The surface that this antibody covered on the divalent-cation tolerance protein CutA, from Burkholderiales, was built largely from loops, with parts of helices and strands alongside. It offered a mixed chemistry of acidic side chains, prolines, leucines and aromatic rings. Every structure and binding outcome I will describe was computed, and none was measured.

Here is the target sequence: MDDDNLILVLTNLPDRDIAKKLAGQVIAEKLAACVNISADILSIYNWDGEQQADTEVQLMIKTRQACYARLEALILAQHPYDLPEIIAIPLVAGLPAYFDWVRKETETP

And here is the starting antibody Fv: VH: QVQLVQSGAEVKKPGASVKVSCKASGYTFSIFNIHWVRQAPGQGLEWIGYIGKSDTQVYYNQKFKNRVTMTRDTSTSTAYMELSRLRSEDTAVYYCARREYIRSTRAYILNIWGQGTTLTVSS VL: DIQMTQSPSSLSASVGDRVTITCKASQSVSSNGYNYLNWYQQKPGKAPKLLIYAASTLQSGVPSRFSGSGSGTDFTLTISPVQAEDFATYYCQQTYDYPWTFGAGTKLELK

Here is the predicted structure of the unmutated complex.
């Protein structure tokens, strides 16, 4: 697994206030170059044998694979859910200058 | 079945320490926070703090002035609470409880409780 | 710290009565339409049992004679009709802010 590969990490939160707080911490700790916060989404799933429908807000986090473990730990520490969704998608292509910027913004001093 | 089983009763002298264990079964221990609550004889419930999904994710009620330490051992599915420099007013039943988050109401609940551990502190 | 004031501290009732227990928070424990207030029942020698969460939502397995209401700073637990097994101590709890705090309890006794 190449630590310099870029990934998009997705996680869902119950509202925009929690989402803004977590996104700010992610950026401040240099664990991502950019975090997008979605409009309200509807999430449908089964829990305890019952179908659920919840309104959530999604974070779209652009970062390096090398940051994933630290990013996951920060999300787990702040996320209210018992089992939060935290998944990574590899970025297979993109604007080279943008990718260079993502790598630069996630380098630790 | 989901349950929390705590260690047995303790009798301690003032100034000593106690470590209470809380062994979980019937669920995935690593993804739930464990809270600790105590109850002095004839008194109400007092929240002590919690330990999150790792040993570094702790929050303690300041009333205990750094006398409390919470740890967890995922390999044995056991949470621990240690209280040091015991005083007679620490005499109480100590409970562990599993925190759950209910997404539809955004509620934090303590639904699964251990049976309690009685601590008596006397000279 | 958010103080939770329960009243009354104790009350006597007969089977079949309607009882109301109140809980007042020193500041709002509600945000964005969500209420961070739970009710527990405790019998002697037993751990607390969750009855109501989010002010008004009944926990699974709890009889419908228990109900909760309120928002902001003022909350009530109502038991109607009281049954023999309901004689116990009742606690409210806020989870809005740390430290989490409980009311001092309301003891419901058989008249």
């Amino acid at each position: 697994m190449d630590d310099d590969n870029l990934i998009l990490v997705l996680t869902n939160l119950p509202d925009r206030d929690i989402a803004k707080k977590l996104a700010g911490q992610v950026i401040a700790e240099k664990l991502a170059a950019c975090v997008n916060i979605s409009a309200d989404i509807l999430s449908i799933y089964n829990w305890d044998g019952e179908q659920q429908a919840d309104t959530e807000v999604q974070l779209m986090i652009k970062t390096r694979q090398a940051c994933y473990a630290r990013l996951e730990a920060l999300i787990l520490a702040q996320h209210p859910y018992d089992l939060p969704e935290i998944i990574a998608i590899p970025l297979v292509a993109g604007l080279p200058a943008y990718f260079d910027w993502v790598r630069k913004e996630t380098e630790t001093p | 079945q989901v349950q929390l089983v705590q260690s047995g009763a303790e009798v301690k002298k003032p100034g000593a320490s106690v470590k209470v264990s809380c062994k979980a079964s019937g669920y995935t221990f690593s993804i739930f926070n464990i809270h600790w609550v105590r109850q002095a004889p004839g008194q109400g419930l007092e929240w002590i703090g919690y330990i999150g999904k790792s040993d570094t994710q702790v929050y303690y009620n300041q009333k205990f002035k750094n006398r409390v330490t919470m740890t967890r051992d995922t390999s044995t599915s056991t949470a621990y609470m240690e209280l040091s420099r015991l005083r007679s007013e620490d005499t109480a039943v100590y409970y562990c409880a599993r925190r759950e988050y209910i997404r539809s109401t955004r509620a934090y609940i303590l639904n699964i409780w251990g049976q309690g551990t009685t601590l008596t502190v006397s000279s | 710290d958010i103080q939770m004031t329960q009243s009354p501290s104790s009350l006597s009732a007969s089977v079949g009565d309607r009882v109301t227990i109140t809980c007042k928070a020193s500041q709002s424990v509600s945000s964005n339409g969500y209420n961070y207030l739970n009710w527990y029942q405790q019998k002697p020698g037993k751990a607390p049992k969750l009855l109501i969460y989010a002010a008004s939502t009944l926990q699974s397995g709890v009889p419908s004679r228990f109900s909760g209401s309120g928002s902001g700073t003022d909350f009530t637990l109502t038991i109607s009709p009281v049954q023999a097994e309901d004689f116990a101590t009742y606690y409210c709890q806020q989870t809005y802010d740390y430290p989490w705090t409980f009311g001092a309890g309301t003891k419901l006794e058989l008249k």

I will number residues sequentially along each chain, and call the antibody's residues heavy or light. In the starting model, the third heavy-chain binding loop, CDR-H3, lay against target P80, Y81 and D82, with its arginines reaching several acidic side chains. CDR-H1 met target D82 and L83, while CDR-H2 touched a helix at target A77. This design served as the first parent sequence, meaning the best so far, from which a mutant was made and against which it was judged.

The first mutant combined heavy I31F in CDR-H1 with heavy Y101W in CDR-H3. The isoleucine had rested against target L83, and the tyrosine against target P80 and Y81, with a backbone hydrogen bond to D82. The pair was predicted to be helpful and became the parent sequence. Both positions kept their contacts, while heavy F31 added target W47 and heavy W101 added target P14. Elsewhere, heavy Q57 shifted from target A77 to L76, heavy R99 and R103 gained hydrogen bonds to target Y81, and heavy R103 stopped packing against target Y45. The larger side chains plausibly covered more hydrophobic surface, though their contributions could not be separated here.

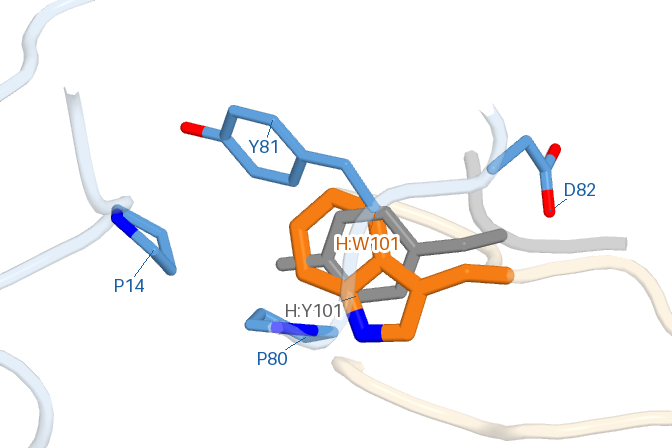
Heavy Y101W beside target P14, P80, Y81 and D82, with the old side chain in gray, the new one in orange and target residues in blue. Throughout, dashed lines are the polar contacts of just the one model drawn; the text goes by what most predictions agree on, which may be fewer bonds.

Next came heavy F31L, replacing the ring that lay against target W47 and L83. This was expected to reduce affinity sharply, and the parent sequence stayed. The antibody could no longer be placed on the target with confidence. Leucine is also hydrophobic, and isoleucine had supported a pose earlier, so shape probably mattered at this position.

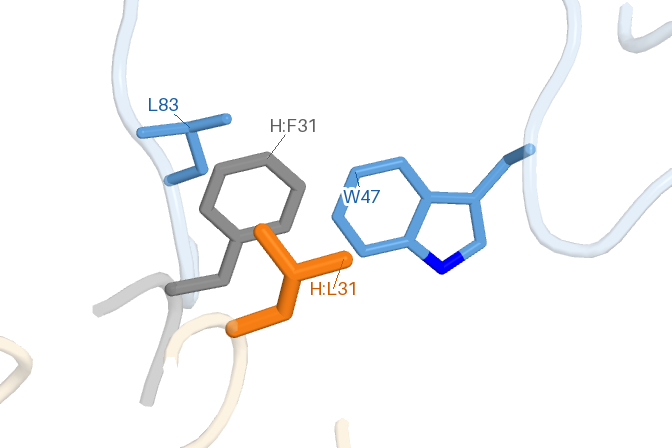
Heavy F31L with target W47 and L83.

Heavy R106G and Y108T altered CDR-H3 together. The arginine had touched target P14 and formed a salt bridge with D15, and the tyrosine had leaned on target P80. The combination was computed to be strongly unfavorable and was dropped. No reliable pose emerged. The lost charge, the lost ring or the flexibility of glycine could each have contributed.

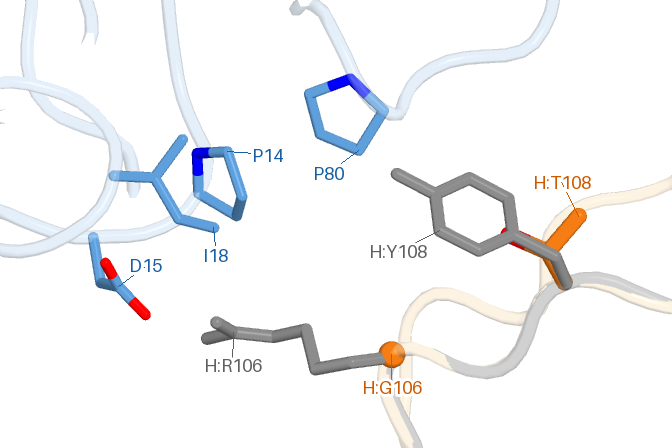
Heavy R106G and Y108T overlaid on the parent's pose, near target P14, D15, I18 and P80.

Now consider heavy R99F. This CDR-H3 arginine had made a salt bridge with target D82 and hydrogen bonds to the backbone of target P80 and Y81. The mutation was predicted to be very harmful, and arginine stayed. The model gave no trustworthy complex, probably because a phenyl ring can neither balance a carboxylate nor donate hydrogen bonds to a backbone.

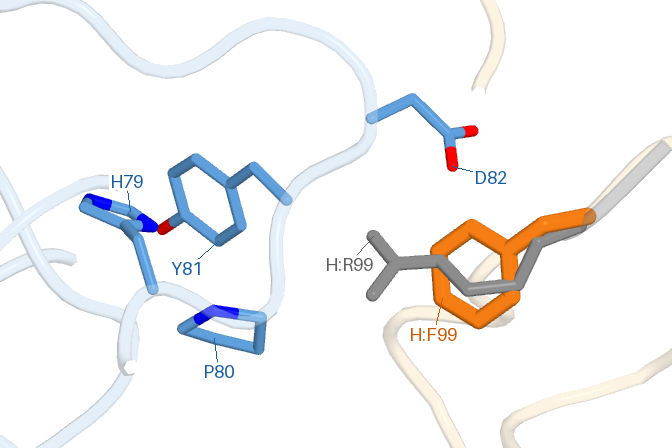
Heavy R99F overlaid on the parent's pose, beside target H79, P80, Y81 and D82.

The following mutant carried heavy F32Y and, in CDR-H2, heavy K53L. The phenylalanine had contacted target D82. In the parent sequence, the lysine had touched target D82 and P84 and hydrogen-bonded to the D82 backbone. Together they were expected to enhance affinity, and both were carried forward. Heavy Y32 remained against target D82, while heavy L53 settled against target L76 and L83. A small cluster of leucines may have outweighed the lost hydrogen bond, although the tyrosine could also have contributed. Heavy R106 meanwhile lost its contact with target P14.

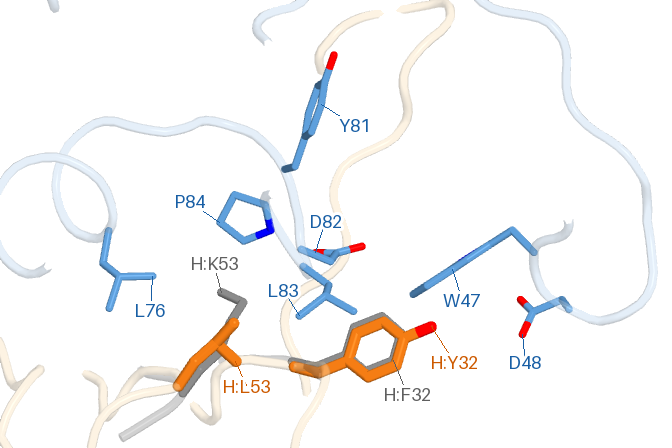
Heavy K53L and F32Y among target W47, D48, L76, Y81, D82, L83 and P84.

Heavy F31S and Y32I changed neighboring CDR-H1 residues, one touching target W47 and L83, the other target D82. The result was computed to be highly unfavorable, so neither was kept. The binding geometry became uncertain. Removing both rings likely left this patch poorly covered, though either mutation alone might have been responsible.

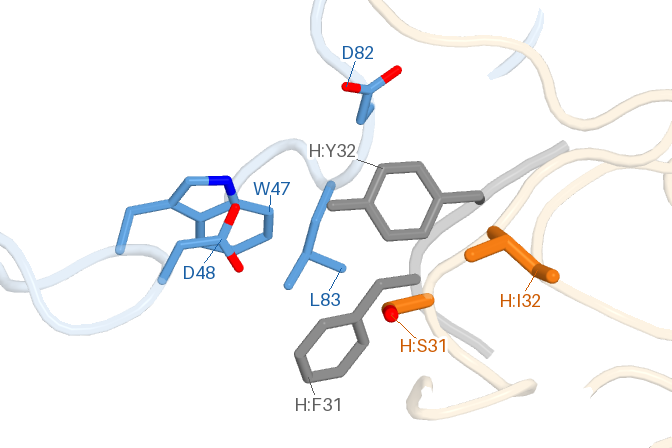
Heavy F31S and Y32I laid onto the parent's pose, with target W47, D48, D82 and L83.

Heavy Q57I was then paired with heavy R99I. The glutamine had rested on target L76, and the arginine had held target D82 and the backbone of P80 and Y81. Affinity was expected to fall steeply, and the mutant was set aside without a dependable pose. Given heavy R99F, losing the arginine seemed explanation enough, which left the effect of heavy Q57I unknown.

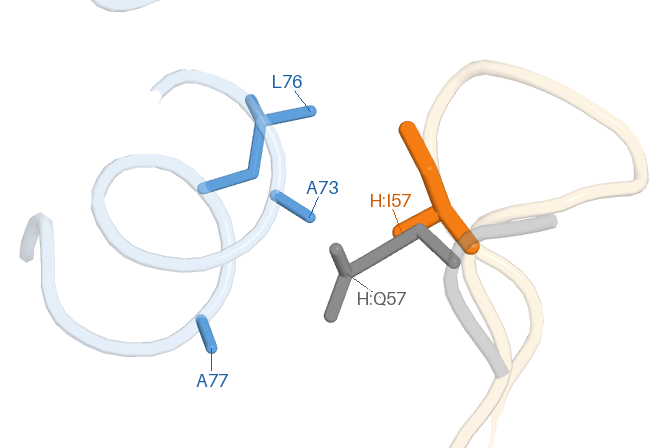
Heavy Q57I laid onto the parent's pose, near target A73, L76 and A77.

Another mutant spanned both chains, with heavy Y32Q, heavy Y108W and light N32S. The two tyrosines had contacted target D82 and P80, respectively, and the CDR-L1 asparagine had grazed target D17. This set was predicted to be severely harmful and was discarded. No convincing complex formed in the model. Glutamine may have packed less well than a ring, or tryptophan may have been too bulky, but no single cause was isolated.

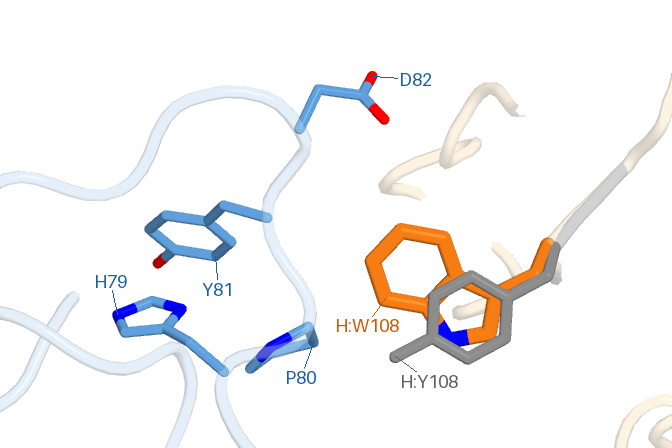
Heavy Y108W superimposed on the parent's pose, beside target H79, P80, Y81 and D82.

Heavy W101Y put tyrosine back where tryptophan had covered target P14, P80 and Y81 and made a backbone hydrogen bond to D82. It was predicted to be harmless, with no clear gain, so the parent sequence kept tryptophan. Tyrosine preserved all but the target P14 contact, and heavy R103 moved its hydrogen bond from target Y81 to Y45. Either ring apparently sufficed, which hinted that heavy I31F had mattered more in the first mutant.

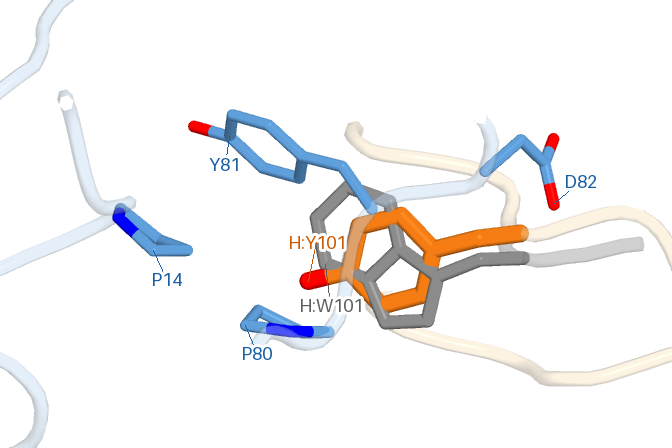
Heavy W101Y with target P14, P80, Y81 and D82.

Heavy R99V and R106F replaced the arginines that had formed salt bridges with target D82 and D15, respectively. This pair was computed to be deeply unfavorable and went no further. Its pose could not be established. Hydrophobic replacements presumably left both aspartates without partners, though the loss at heavy position 99 might have sufficed.

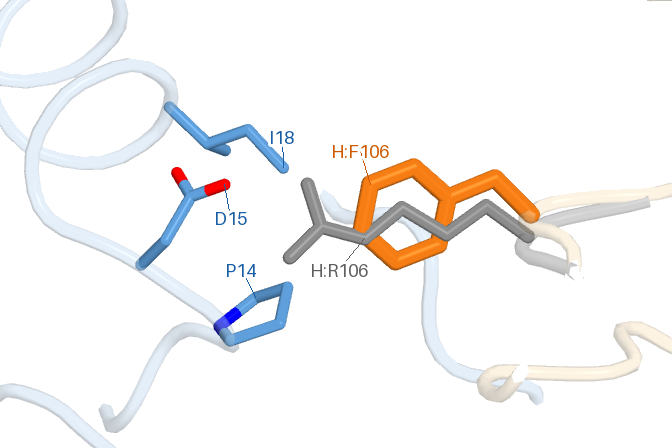
Heavy R106F superimposed on the parent's pose, near target P14, D15 and I18.

Heavy F31M, Y50V and R106F involved all three heavy-chain binding loops. The phenylalanine had met target W47 and L83, the tyrosine had brushed target A77, and the arginine had paired with target D15. The mutations were expected to reduce affinity greatly, and none was retained. With no secure placement to inspect, I can only suggest the lost ring at heavy position 31 and the lost salt bridge as possible causes.

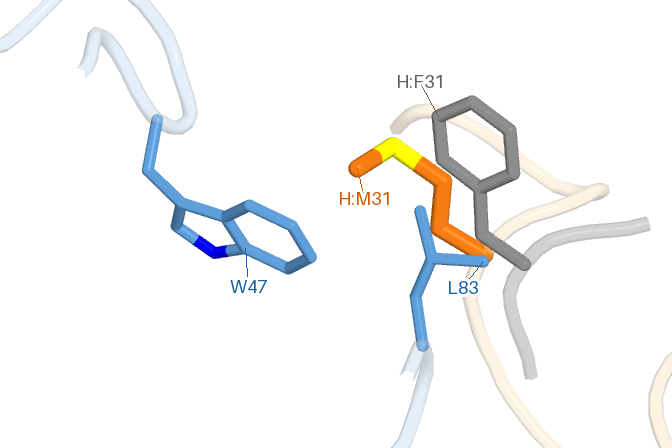
Heavy F31M beside target W47 and L83.

Heavy Q57N shortened the side chain lying against target L76 by one methylene group. This was computed to be favorable and entered the parent sequence. Asparagine still touched target L76, and heavy R106 regained contact with target P14. A shorter amide has less flexibility to lose on binding, but the contacts themselves did not clearly explain the gain.

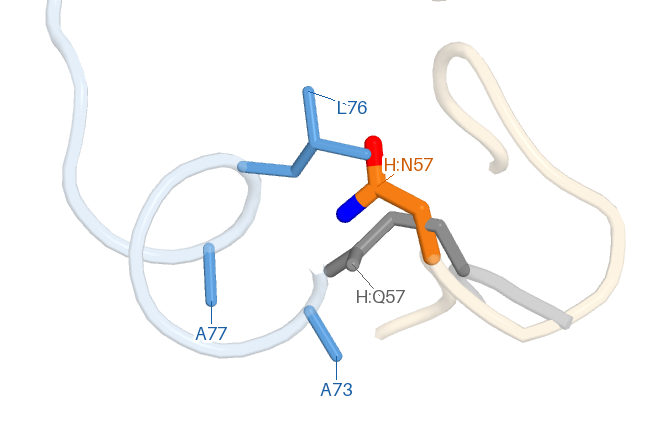
Heavy Q57N with target A73, L76 and A77.

Then came heavy Y108A, at the ring that had leaned on target P80. On its own, it was predicted to be very harmful, and the parent sequence stood. The model lost confidence in the complex. Aromatic faces pack well against proline rings, and alanine's methyl group was probably too small to substitute.

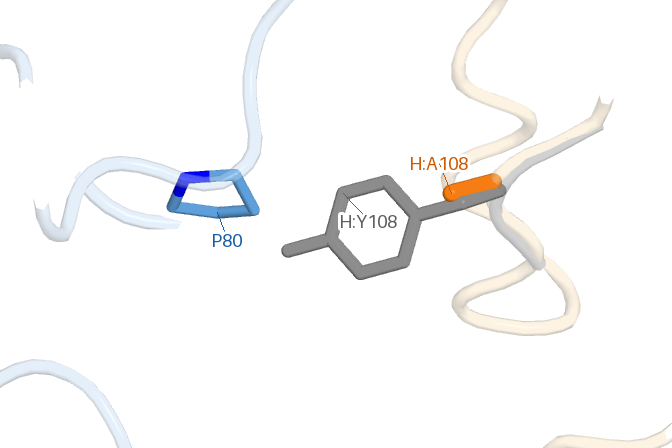
Heavy Y108A overlaid on the parent's pose, beside target P80.

Heavy S54T, E100T and Y108F arrived together. The serine had lightly touched target L76, the glutamate had just reached target D82, and the tyrosine had covered target P80. The trio was expected to enhance affinity and became the parent sequence. Heavy F108 kept the proline contact, heavy T54 skimmed target E72 and L76, and heavy T100 remained at the edge of target D82. Heavy R106 again lost target P14. Removing a negative charge near an aspartate may have helped, but the credit belonged to the set.

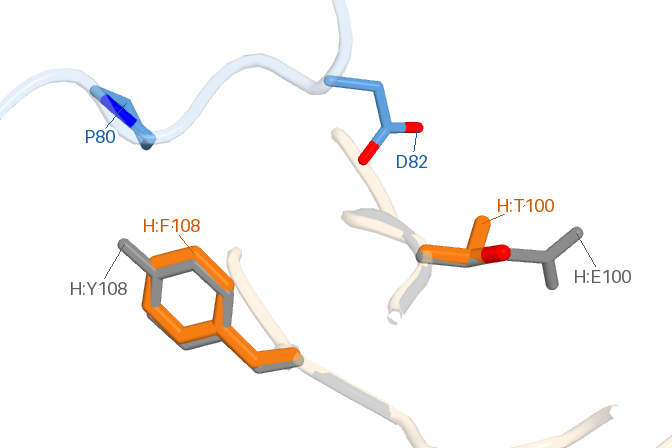
Heavy Y108F and E100T with target P80 and D82.

Heavy W101I was combined with light N32Y. The tryptophan had spanned target P14, P80 and Y81, with its backbone bonded to D82, and the asparagine by now had a hydrogen bond to target D17. The mutant was computed to be strongly unfavorable and was not kept. It had no reliable pose. Isoleucine may have been a poor substitute for a flat ring, or the light-chain tyrosine may have disrupted the contact with target D17.

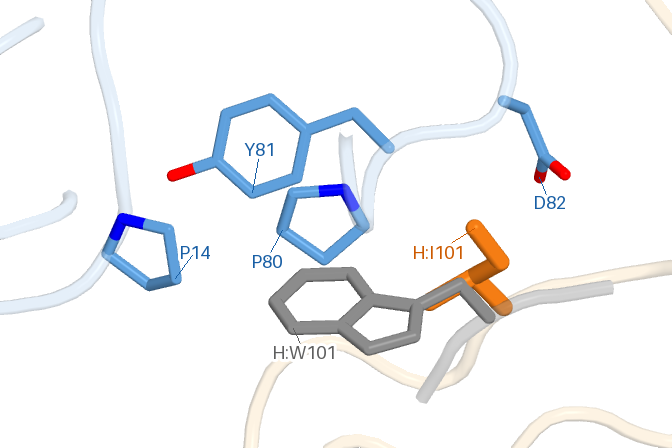
Heavy W101I near target P14, P80, Y81 and D82.

Heavy W101Y appeared again, this time with light D97E in CDR-L3. The tryptophan had the contacts I just described, while the aspartate had no consistent target partner. The pair was predicted to be harmless but no improvement, leaving the parent sequence unchanged. Tyrosine again retained everything except target P14, and light E97 found no steady partner either. That suggested once more that the ring's reach to target P14 was dispensable.

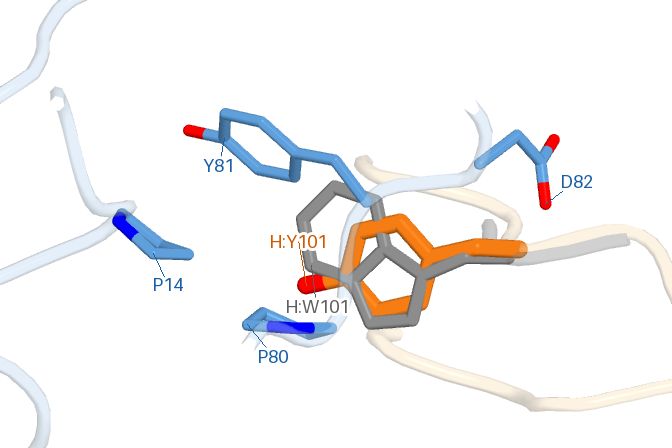
Heavy W101Y beside target P14, P80, Y81 and D82.

Heavy F31I and T100K replaced the phenylalanine against target W47 and L83 and the threonine that grazed target D82. They were expected to reduce affinity, and neither was adopted. Isoleucine still touched both partners, while lysine made only glancing contact with target D48 and D82, without a salt bridge. A poorer hydrophobic fit or extra charge in an arginine-rich loop could have been responsible, but the contacts did not settle it.

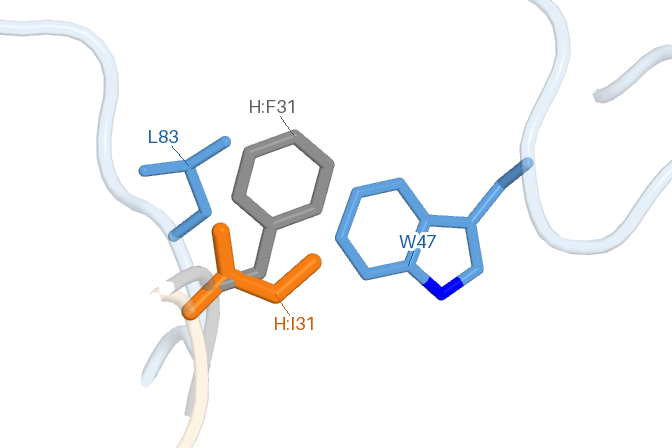
Heavy F31I with target W47 and L83.

The best design overall therefore carried heavy I31F, F32Y, K53L, S54T, Q57N, E100T, Y101W and Y108F, with the light chain unchanged. It was computed to be far more favorable than the start, and its interface was modelled with confidence.

Here is its sequence: VH: QVQLVQSGAEVKKPGASVKVSCKASGYTFSFYNIHWVRQAPGQGLEWIGYIGLTDTNVYYNQKFKNRVTMTRDTSTSTAYMELSRLRSEDTAVYYCARRTWIRSTRAFILNIWGQGTTLTVSS VL: DIQMTQSPSSLSASVGDRVTITCKASQSVSSNGYNYLNWYQQKPGKAPKLLIYAASTLQSGVPSRFSGSGSGTDFTLTISPVQAEDFATYYCQQTYDYPWTFGAGTKLELK

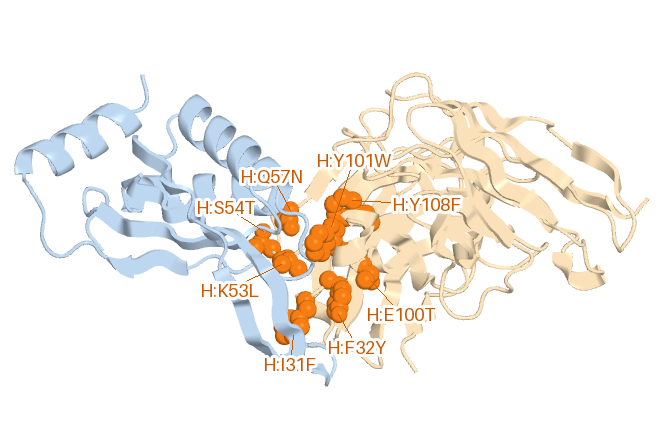
The whole final complex, with the target in pale blue, the antibody in pale orange and side chains that differ from the start as orange spheres.

So what did this target want from a binder? The predictions favored a close fit around the target loop from P80 to L83. That meant arginine at heavy 99 for target D82 and the neighboring backbone, tryptophan or tyrosine at heavy 101 over target P80 and Y81, and phenylalanine or tyrosine at heavy 108 against target P80. They also favored phenylalanine at heavy 31 for target W47 and L83, and asparagine at heavy 57 beside target L76. Tyrosine at heavy 32, leucine at heavy 53 and threonines at heavy 54 and 100 were supported only in combination.

Around that core, heavy R103 paired with target D54, heavy R106 with target D15, and light N32 with target D17, although none was tested alone. The predictions argued most directly against a hydrophobic replacement for heavy R99, alanine at heavy 108 and leucine at heavy 31. On this surface, they favored keeping arginines opposite the aspartates and well-fitted rings over the hydrophobic patches.